The target is a small, largely helical carrier domain-containing protein. The site in play combines a loop near its N-terminus with a neighbouring patch of helical surface, and the binder is a nanobody.

Target sequence: MTTHELTTDALTAEVIALVQRTAPDLEGDIDADSSFEELGMDSLTRVDLLAAVEKNYSLSVPDETVAELLRVRDVVAFLATAKAEV

Starting nanobody: QVQLVESGGGLVQAGDSLRLSCAASGRGADNYHRAWFRQAPGKEREFVAAILSLAGTTYYADSVRGRFTISKDNAKNTVNLRMNSLKSEDTAIYYCAAISVLSVYLSDEDDAFDYWGQGTQVTVSS

Backbone model:
Amino acid sequence: MTTHELTTDALTAEVIALVQRTAPDLEGDIDADSSFEELGMDSLTRVDLLAAVEKNYSLSVPDETVAELLRVRDVVAFLATAKAEV
Amino acid sequence: QVQLVESGGGLVQAGDSLRLSCAASGRGADNYHRAWFRQAPGKEREFVAAILSLAGTTYYADSVRGRFTISKDNAKNTVNLRMNSLKSEDTAIYYCAAISVLSVYLSDEDDAFDYWGQGTQVTVSS
């Protein structure tokens, strides 16, 4: 690619920031491979994260998709697909 | 849908500082990364600086790194560009631009950006 890319991970950085805002008590660094279960998110916090995703990006997450959002990268992939559908 | 309004341009002397502001309004205006571009007479529009909406990460063109600072005031949905140590080469129309936070990557190419302000003139006299 001959374009000048500032970053290839802008959406990932945004999702990580959203997770950190939603669950400020999580330990350790969060990256694209971080599992919400392994990070120790309880069920209430995971519901809060889902709501934050829907509000921040003005979209709905289909019920069948919710079960598939297990890691940061799953949320990133869902959002990237949602942009492509617009 | 999203409206961007720049302010703060003017005539200054080399070595002076100047602060530009970009106010965003409209539905969903806080869901965009913001950037500054500039265009000098006879030249193509070039990237100056960008800031990610939520993460707050900043990026700068090499020609301004260390002299310019981009920042965001979330309460006012306003992005600022503080320009220090201005040079005559910084003379240009400065544009605020916005790109969706759903973009996977961020490019310094102007055609990647969805919304643009009208621009504000900065003139640096020697």

Residues are numbered sequentially along each chain, not by an antibody scheme. Every structure and binding outcome here is a computer prediction, not a measurement.

The first step, A50V, changes the nanobody's CDR2, where Ala50 grazes the target's Leu6. In the event of this swap, affinity will probably fall sharply. The valine finds no lasting contact, the nanobody shifts, and its framework residue Phe47 loses Leu6. There may be little room here.

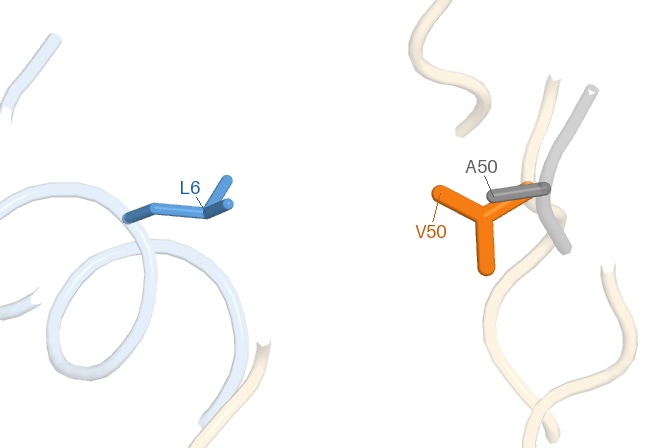
A50V beside the target's Leu6, with the old side chain gray, the new one orange and target residues blue. These views use one predicted model apiece and draw its polar contacts as dashes; the text counts only contacts that most of the models share.

A50P/V104I pairs that position with CDR3's Val104, whose backbone hydrogen-bonds to the target's Ala10 and Leu11. With these swaps, predicted binding weakens greatly. Ile104 keeps those bonds and reaches the target's Ala80, but Pro50 has no stable contact and Phe47 again loses Leu6. That repeated loss casts suspicion on position 50.

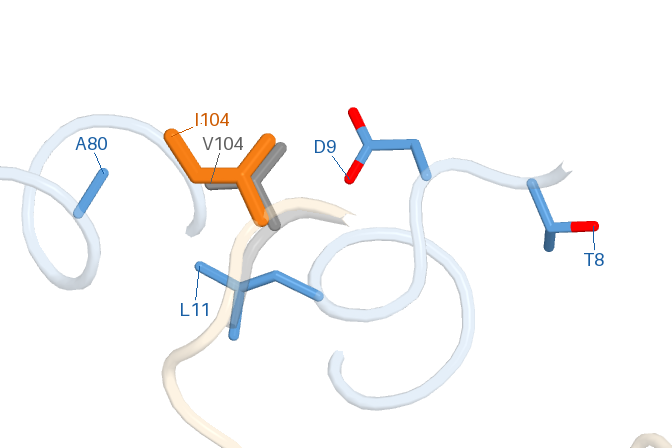
V104I with the target's Thr8, Asp9, Leu11 and Ala80.

Y59R/D108T replaces Tyr59, which rests on the target's Leu6 and Thr7, and Asp108, which hydrogen-bonds to His4 and leans on Leu6. Under this pair, modelled binding is worse. Neither newcomer holds the target and the pose moves, suggesting that grip on the N-terminal loop matters.

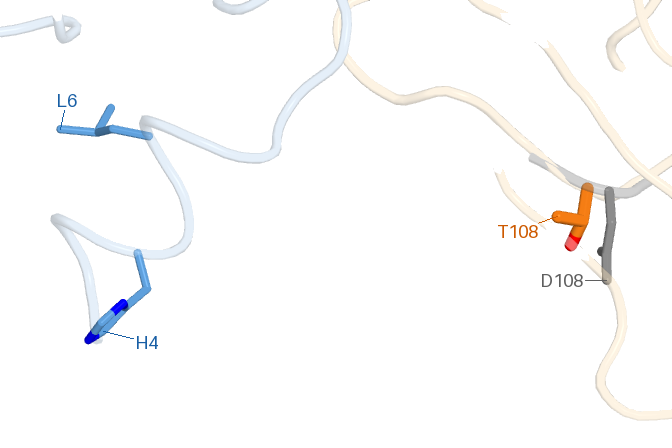
D108T near the target's His4 and Leu6.

S53R/S103R enlarges two serines: Ser53 brushes the target's Glu14, and Ser103 its Ala10, Leu11 and Lys83. Following these swaps, the complex is predicted to be far less stable. Arg53 bonds to the backbone of the target's Asn56, and Arg103 only skims Leu11. Meanwhile the nanobody's Leu54 loses Ala17 and Arg21, so the added bulk may disturb its neighbours.

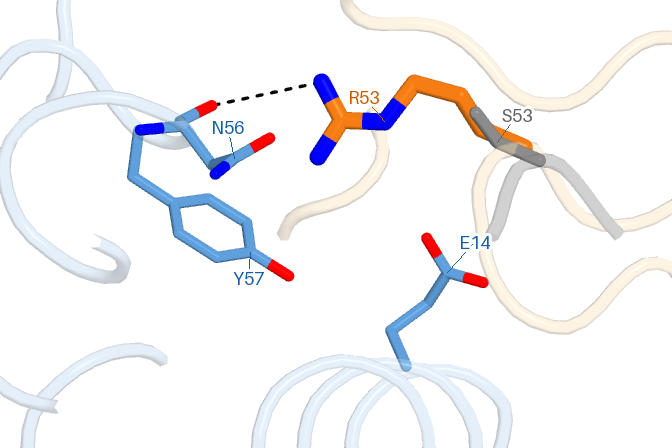
S53R with the target's Glu14, Asn56 and Tyr57.

S103I/S107V changes Ser103 along with Ser107, which lies lightly against the target's His4, Glu5 and Leu6. Where these swaps are made, computed affinity drops steeply. No reliable docking emerges, leaving no contacts to explain why.

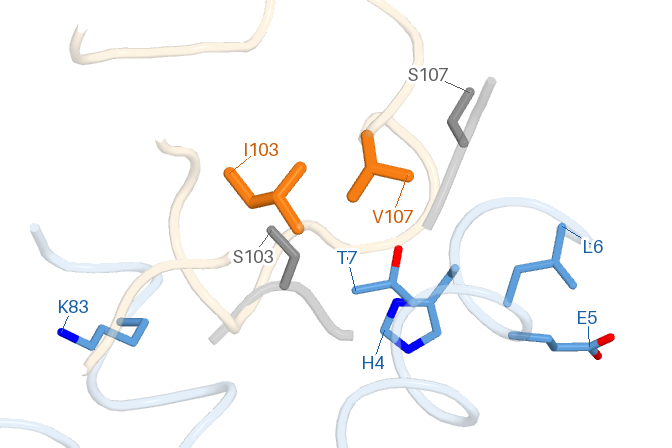
S103I/S107V with the target's His4 to Thr7 and Lys83.

L102F/V104T changes Val104 together with Leu102, which sits against the target's Tyr57, Leu79 and Lys83. If we introduce both, we can expect tighter binding. Phe102 keeps the same partners, while Thr104 bonds through its backbone to Asp9 and Ala10 and rests against Leu11. An aromatic ring may fill the greasy patch better, though neither swap is tested alone. This becomes the running best.

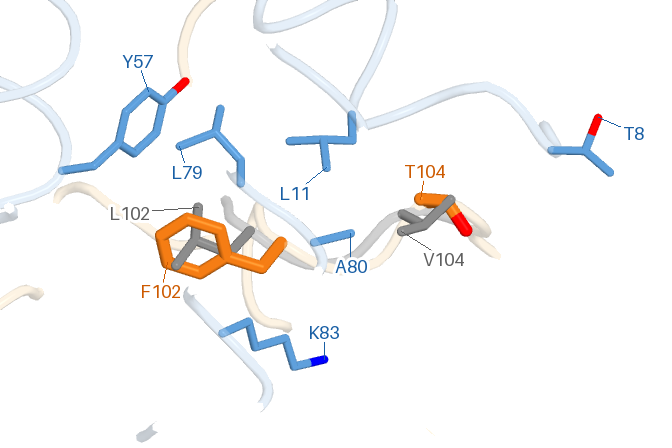
L102F/V104T with the target's Leu11, Tyr57, Leu79 and Lys83.

S103T adds a methyl group to the serine that brushes the target's Ala10, Leu11 and Lys83. In the event of this swap, affinity will probably stay put. Threonine is just as peripheral, and the nanobody's Asp108 loses a hydrogen bond to His4 at no evident cost. Serine stays.

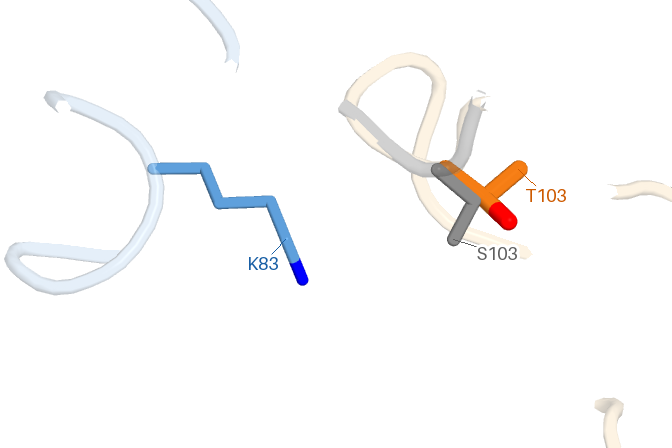
S103T near the target's Lys83.

Y59I/S107G takes Tyr59's ring off the target's Leu6 and Thr7, and removes Ser107's side chain beside the same loop. With this pair, predicted binding weakens drastically. The nanobody has no convincing placement. Lost packing or a floppier CDR3 could be responsible.

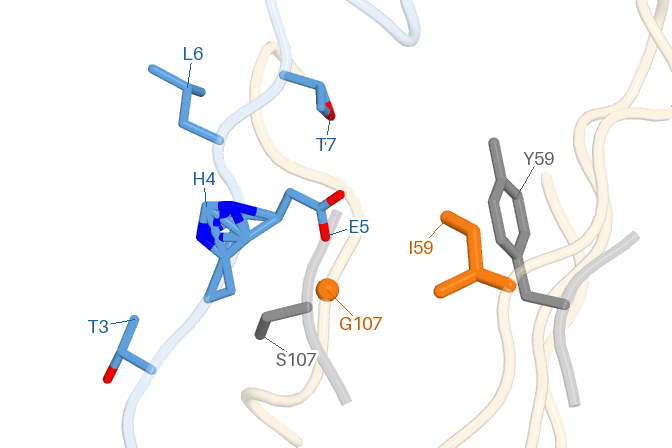
Y59I/S107G along the target's Thr3 to Thr7.

L54W/L106H replaces two leucines. Leu54 lies on the target's Ala17 and Leu18 and bonds to Glu14 through its backbone, while Leu106 both pairs backbones with and nestles against Leu6 and Thr7. Under these swaps, modelled binding is much worse. No dependable pose forms, perhaps because rigid rings fit these spots poorly.

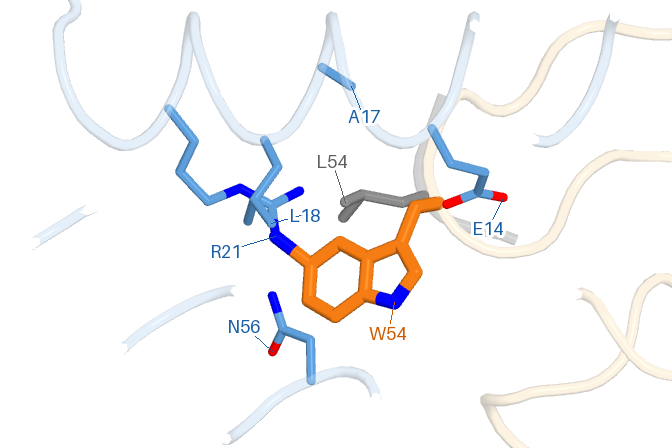
L54W with the target's Glu14, Ala17, Leu18 and Arg21.

Y105G strips the side chain from CDR3's Tyr105, which lies across the target's Glu5 and Thr8. Following this swap, the complex is predicted to be more stable. Glycine only skims the loop, and the nanobody's Thr104 trades its backbone bond to Asp9 for one to Leu11. The large ring may have been crowding this polar stretch. Gly105 joins the running best.

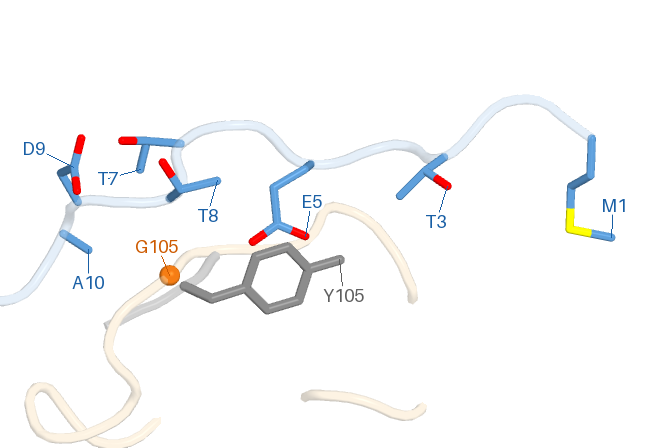
Y105G beside the target's Glu5 and Thr7 to Ala10.

V101F enlarges Val101, which touches the target's Tyr57. Where it is made, computed affinity falls a long way. The ring still meets Tyr57 but gains no new partner, and the nanobody's Thr104 loses its bond to Leu11. The extra bulk plausibly nudges CDR3 out of place.

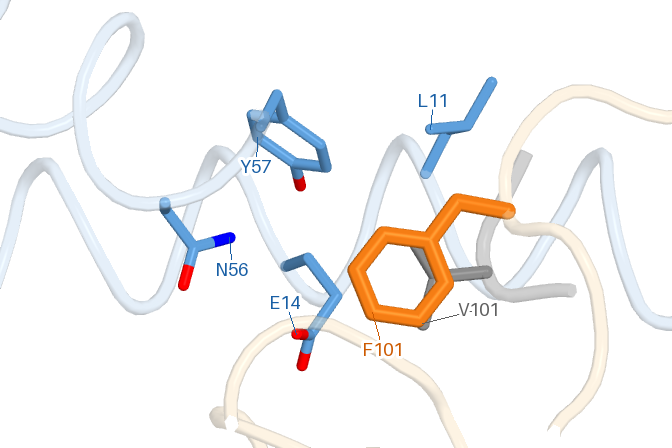
V101F with the target's Leu11, Glu14, Asn56 and Tyr57.

T104A trims Thr104, whose backbone bonds to the target's Ala10 and Leu11. If we introduce it, we can expect steady binding. Alanine makes the same bonds, so this position seems to work mainly through its backbone. The running best keeps threonine.

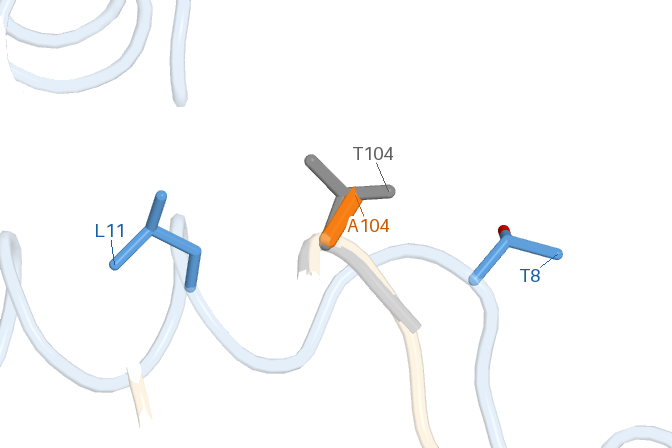
T104A near the target's Thr8 and Leu11.

F102Y/L106F adds a hydroxyl to Phe102, on the target's Tyr57, Leu79 and Lys83, and puts a ring in place of Leu106, on its Leu6. In the event of both, affinity will probably decrease sharply. Tyr102 bonds to Tyr57's backbone and exchanges Leu79 for Leu59, while Phe106 keeps the backbone pairing. The contacts look respectable and don't explain the drop.

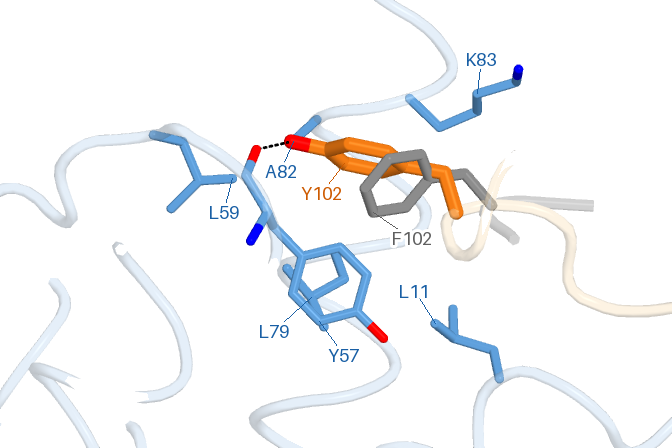
F102Y with the target's Tyr57, Leu59, Leu79 and Lys83.

E109Q neutralizes Glu109, which just reaches the target's His4. With it, predicted binding holds steady. Glutamine settles against His4 and hydrogen-bonds to it, but such a bond at the edge of the interface probably has to compete with water. The swap is not kept.

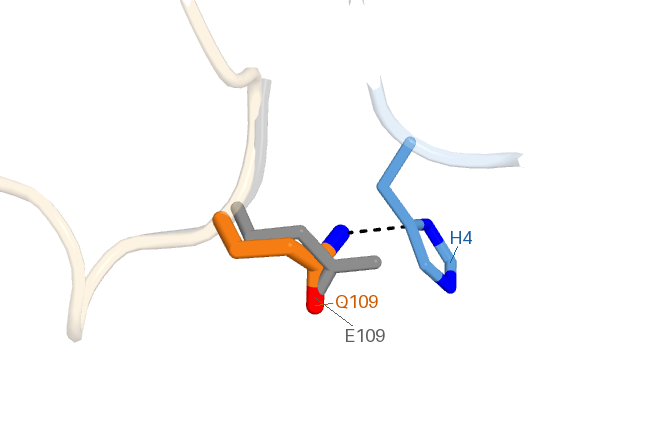
E109Q beside the target's His4.

L106S/D108A shrinks Leu106 and Asp108, which clasp the target's His4, Leu6 and Thr7. Under this pair, modelled binding is worse. Ser106 lets go, Ala108 merely grazes Thr3, and the nanobody shifts. These side chains may help hold the two backbones in register.

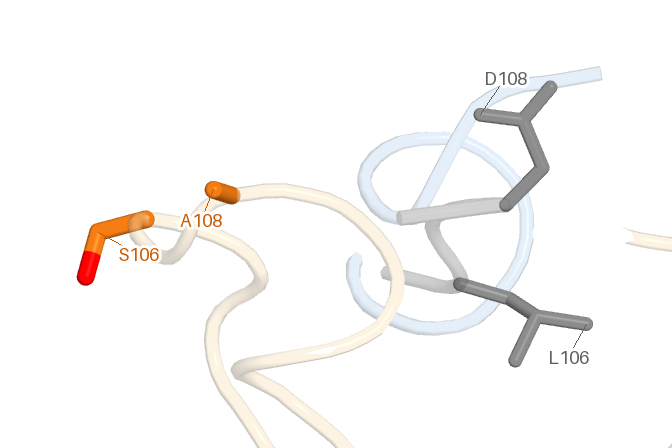
L106S/D108A, with the old binder laid onto the new pose and no target residue close enough to draw.

G105V restores a side chain at Gly105, which skims the target's Glu5 and Thr7 to Ala10. Following it, the complex is predicted to be about equally stable. Valine touches Glu5 and Thr8 as tyrosine did, so the earlier gain likely came from shedding the ring rather than from glycine's flexibility. Glycine stays.

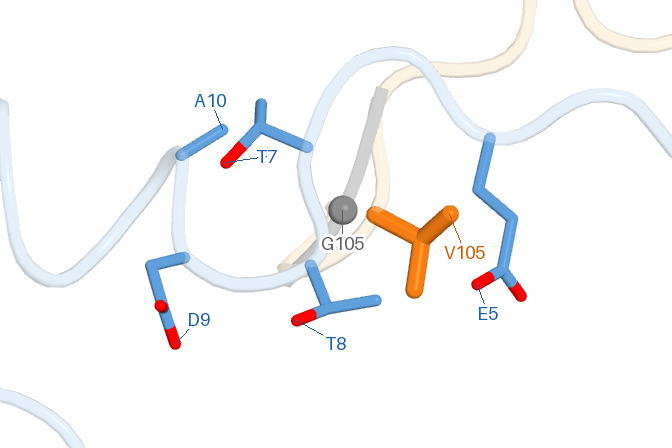
G105V with the target's Glu5 and Thr7 to Ala10.

S103R/D108K puts positive charges at Ser103, now brushing the target's Ala10 and Leu11, and Asp108, bound to its His4 and Leu6. Where both are made, computed affinity climbs. Arg103 only grazes Leu11, while Lys108 keeps the backbone bond and packing but gives up the other hydrogen bond to His4. The acidic target may welcome the charge, though no salt bridge appears and neither swap is isolated. Both enter the running best, and Arg103's success here makes Arg53 the likelier culprit in the earlier pair.

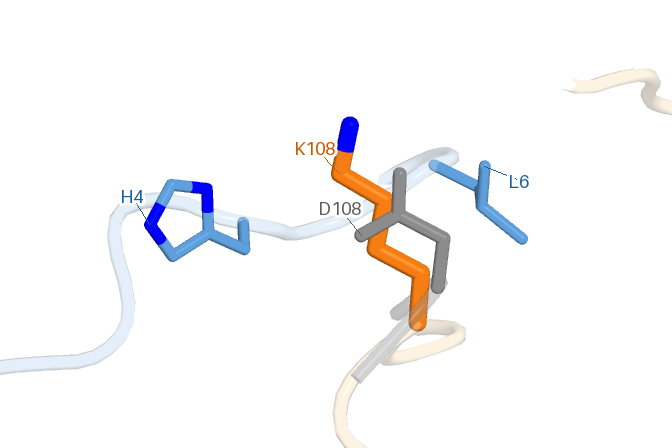
D108K with the target's His4 and Leu6.

L54I/R103F reshapes Leu54, on the target's Glu14, Ala17 and Leu18, and replaces Arg103 beside its Leu11. If we introduce these, we can expect much looser binding. No trustworthy complex forms. Position 54 may need leucine's shape, or position 103 may dislike greasy side chains.

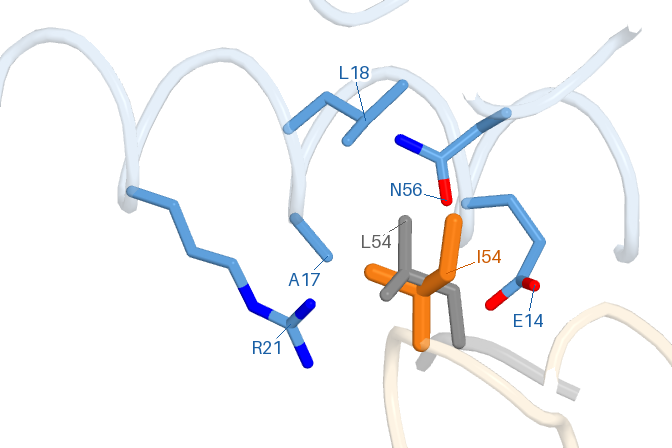
L54I with the target's Glu14, Ala17, Leu18 and Arg21.

L106F/E109L changes Leu106, whose backbone bonds to the target's Glu5, Leu6 and Thr7, and Glu109, now resting on His4. In the event of this pair, affinity will probably plunge. The pose shifts, both new residues end up by Thr3, and the nanobody's Thr104 loses its backbone bonds. A ring at 106 has accompanied a large loss each time, though never as a lone swap.

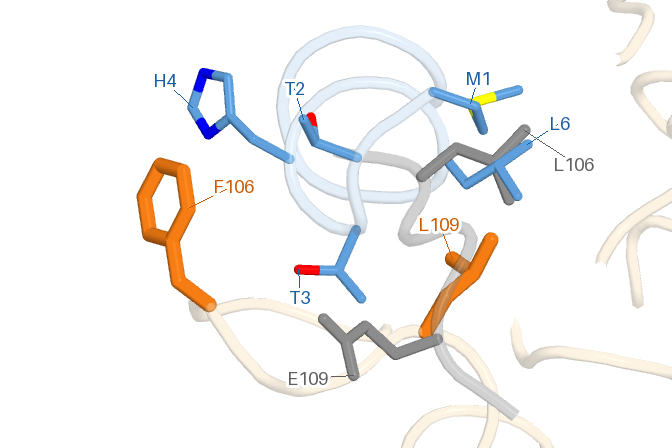
L106F/E109L, with the old binder laid onto the new pose, near the target's Met1 to His4 and Leu6.

The best design overall carries L102F/S103R/V104T/Y105G/D108K, all in CDR3. It has a confidently modelled interface and is predicted to bind far better than the starting nanobody.

Final nanobody: QVQLVESGGGLVQAGDSLRLSCAASGRGADNYHRAWFRQAPGKEREFVAAILSLAGTTYYADSVRGRFTISKDNAKNTVNLRMNSLKSEDTAIYYCAAISVFRTGLSKEDDAFDYWGQGTQVTVSS

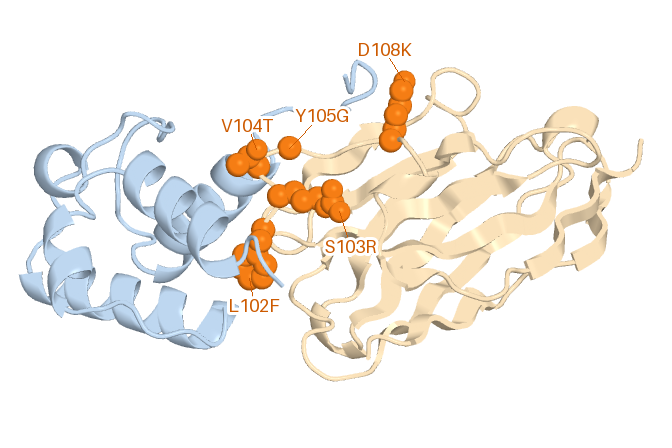
The final complex, with the target pale blue, the binder pale orange and side chains that differ from the start as orange spheres.

The predictions favor a CDR3 that runs along the target from His4 to Leu11, making backbone hydrogen bonds from positions 104, 106 and 108. They favor leucine at 106 and, with arginine at 103, lysine at 108, while threonine or alanine serves at 104 and glycine or valine at 105. The nanobody's Phe47 and Tyr59 help cover the target's Leu6, with a small alanine at 50 alongside. On the helices, the favored side chains are hydrophobic and closely sized: Val101 against Tyr57, Phe102 against Tyr57, Leu79 and Lys83, and Leu54 against Ala17 and Leu18.

The clearest things to avoid are extra bulk at nanobody positions 50 and 101 and tyrosine at 105. Evidence from paired swaps also argues against arginine at 53, large greasy residues at 103, rings at 106, and replacing Leu54, Tyr59 or Ser107. Here, an added contact counts for little in the predictions unless the backbone pairing and the close hydrophobic fit survive with it.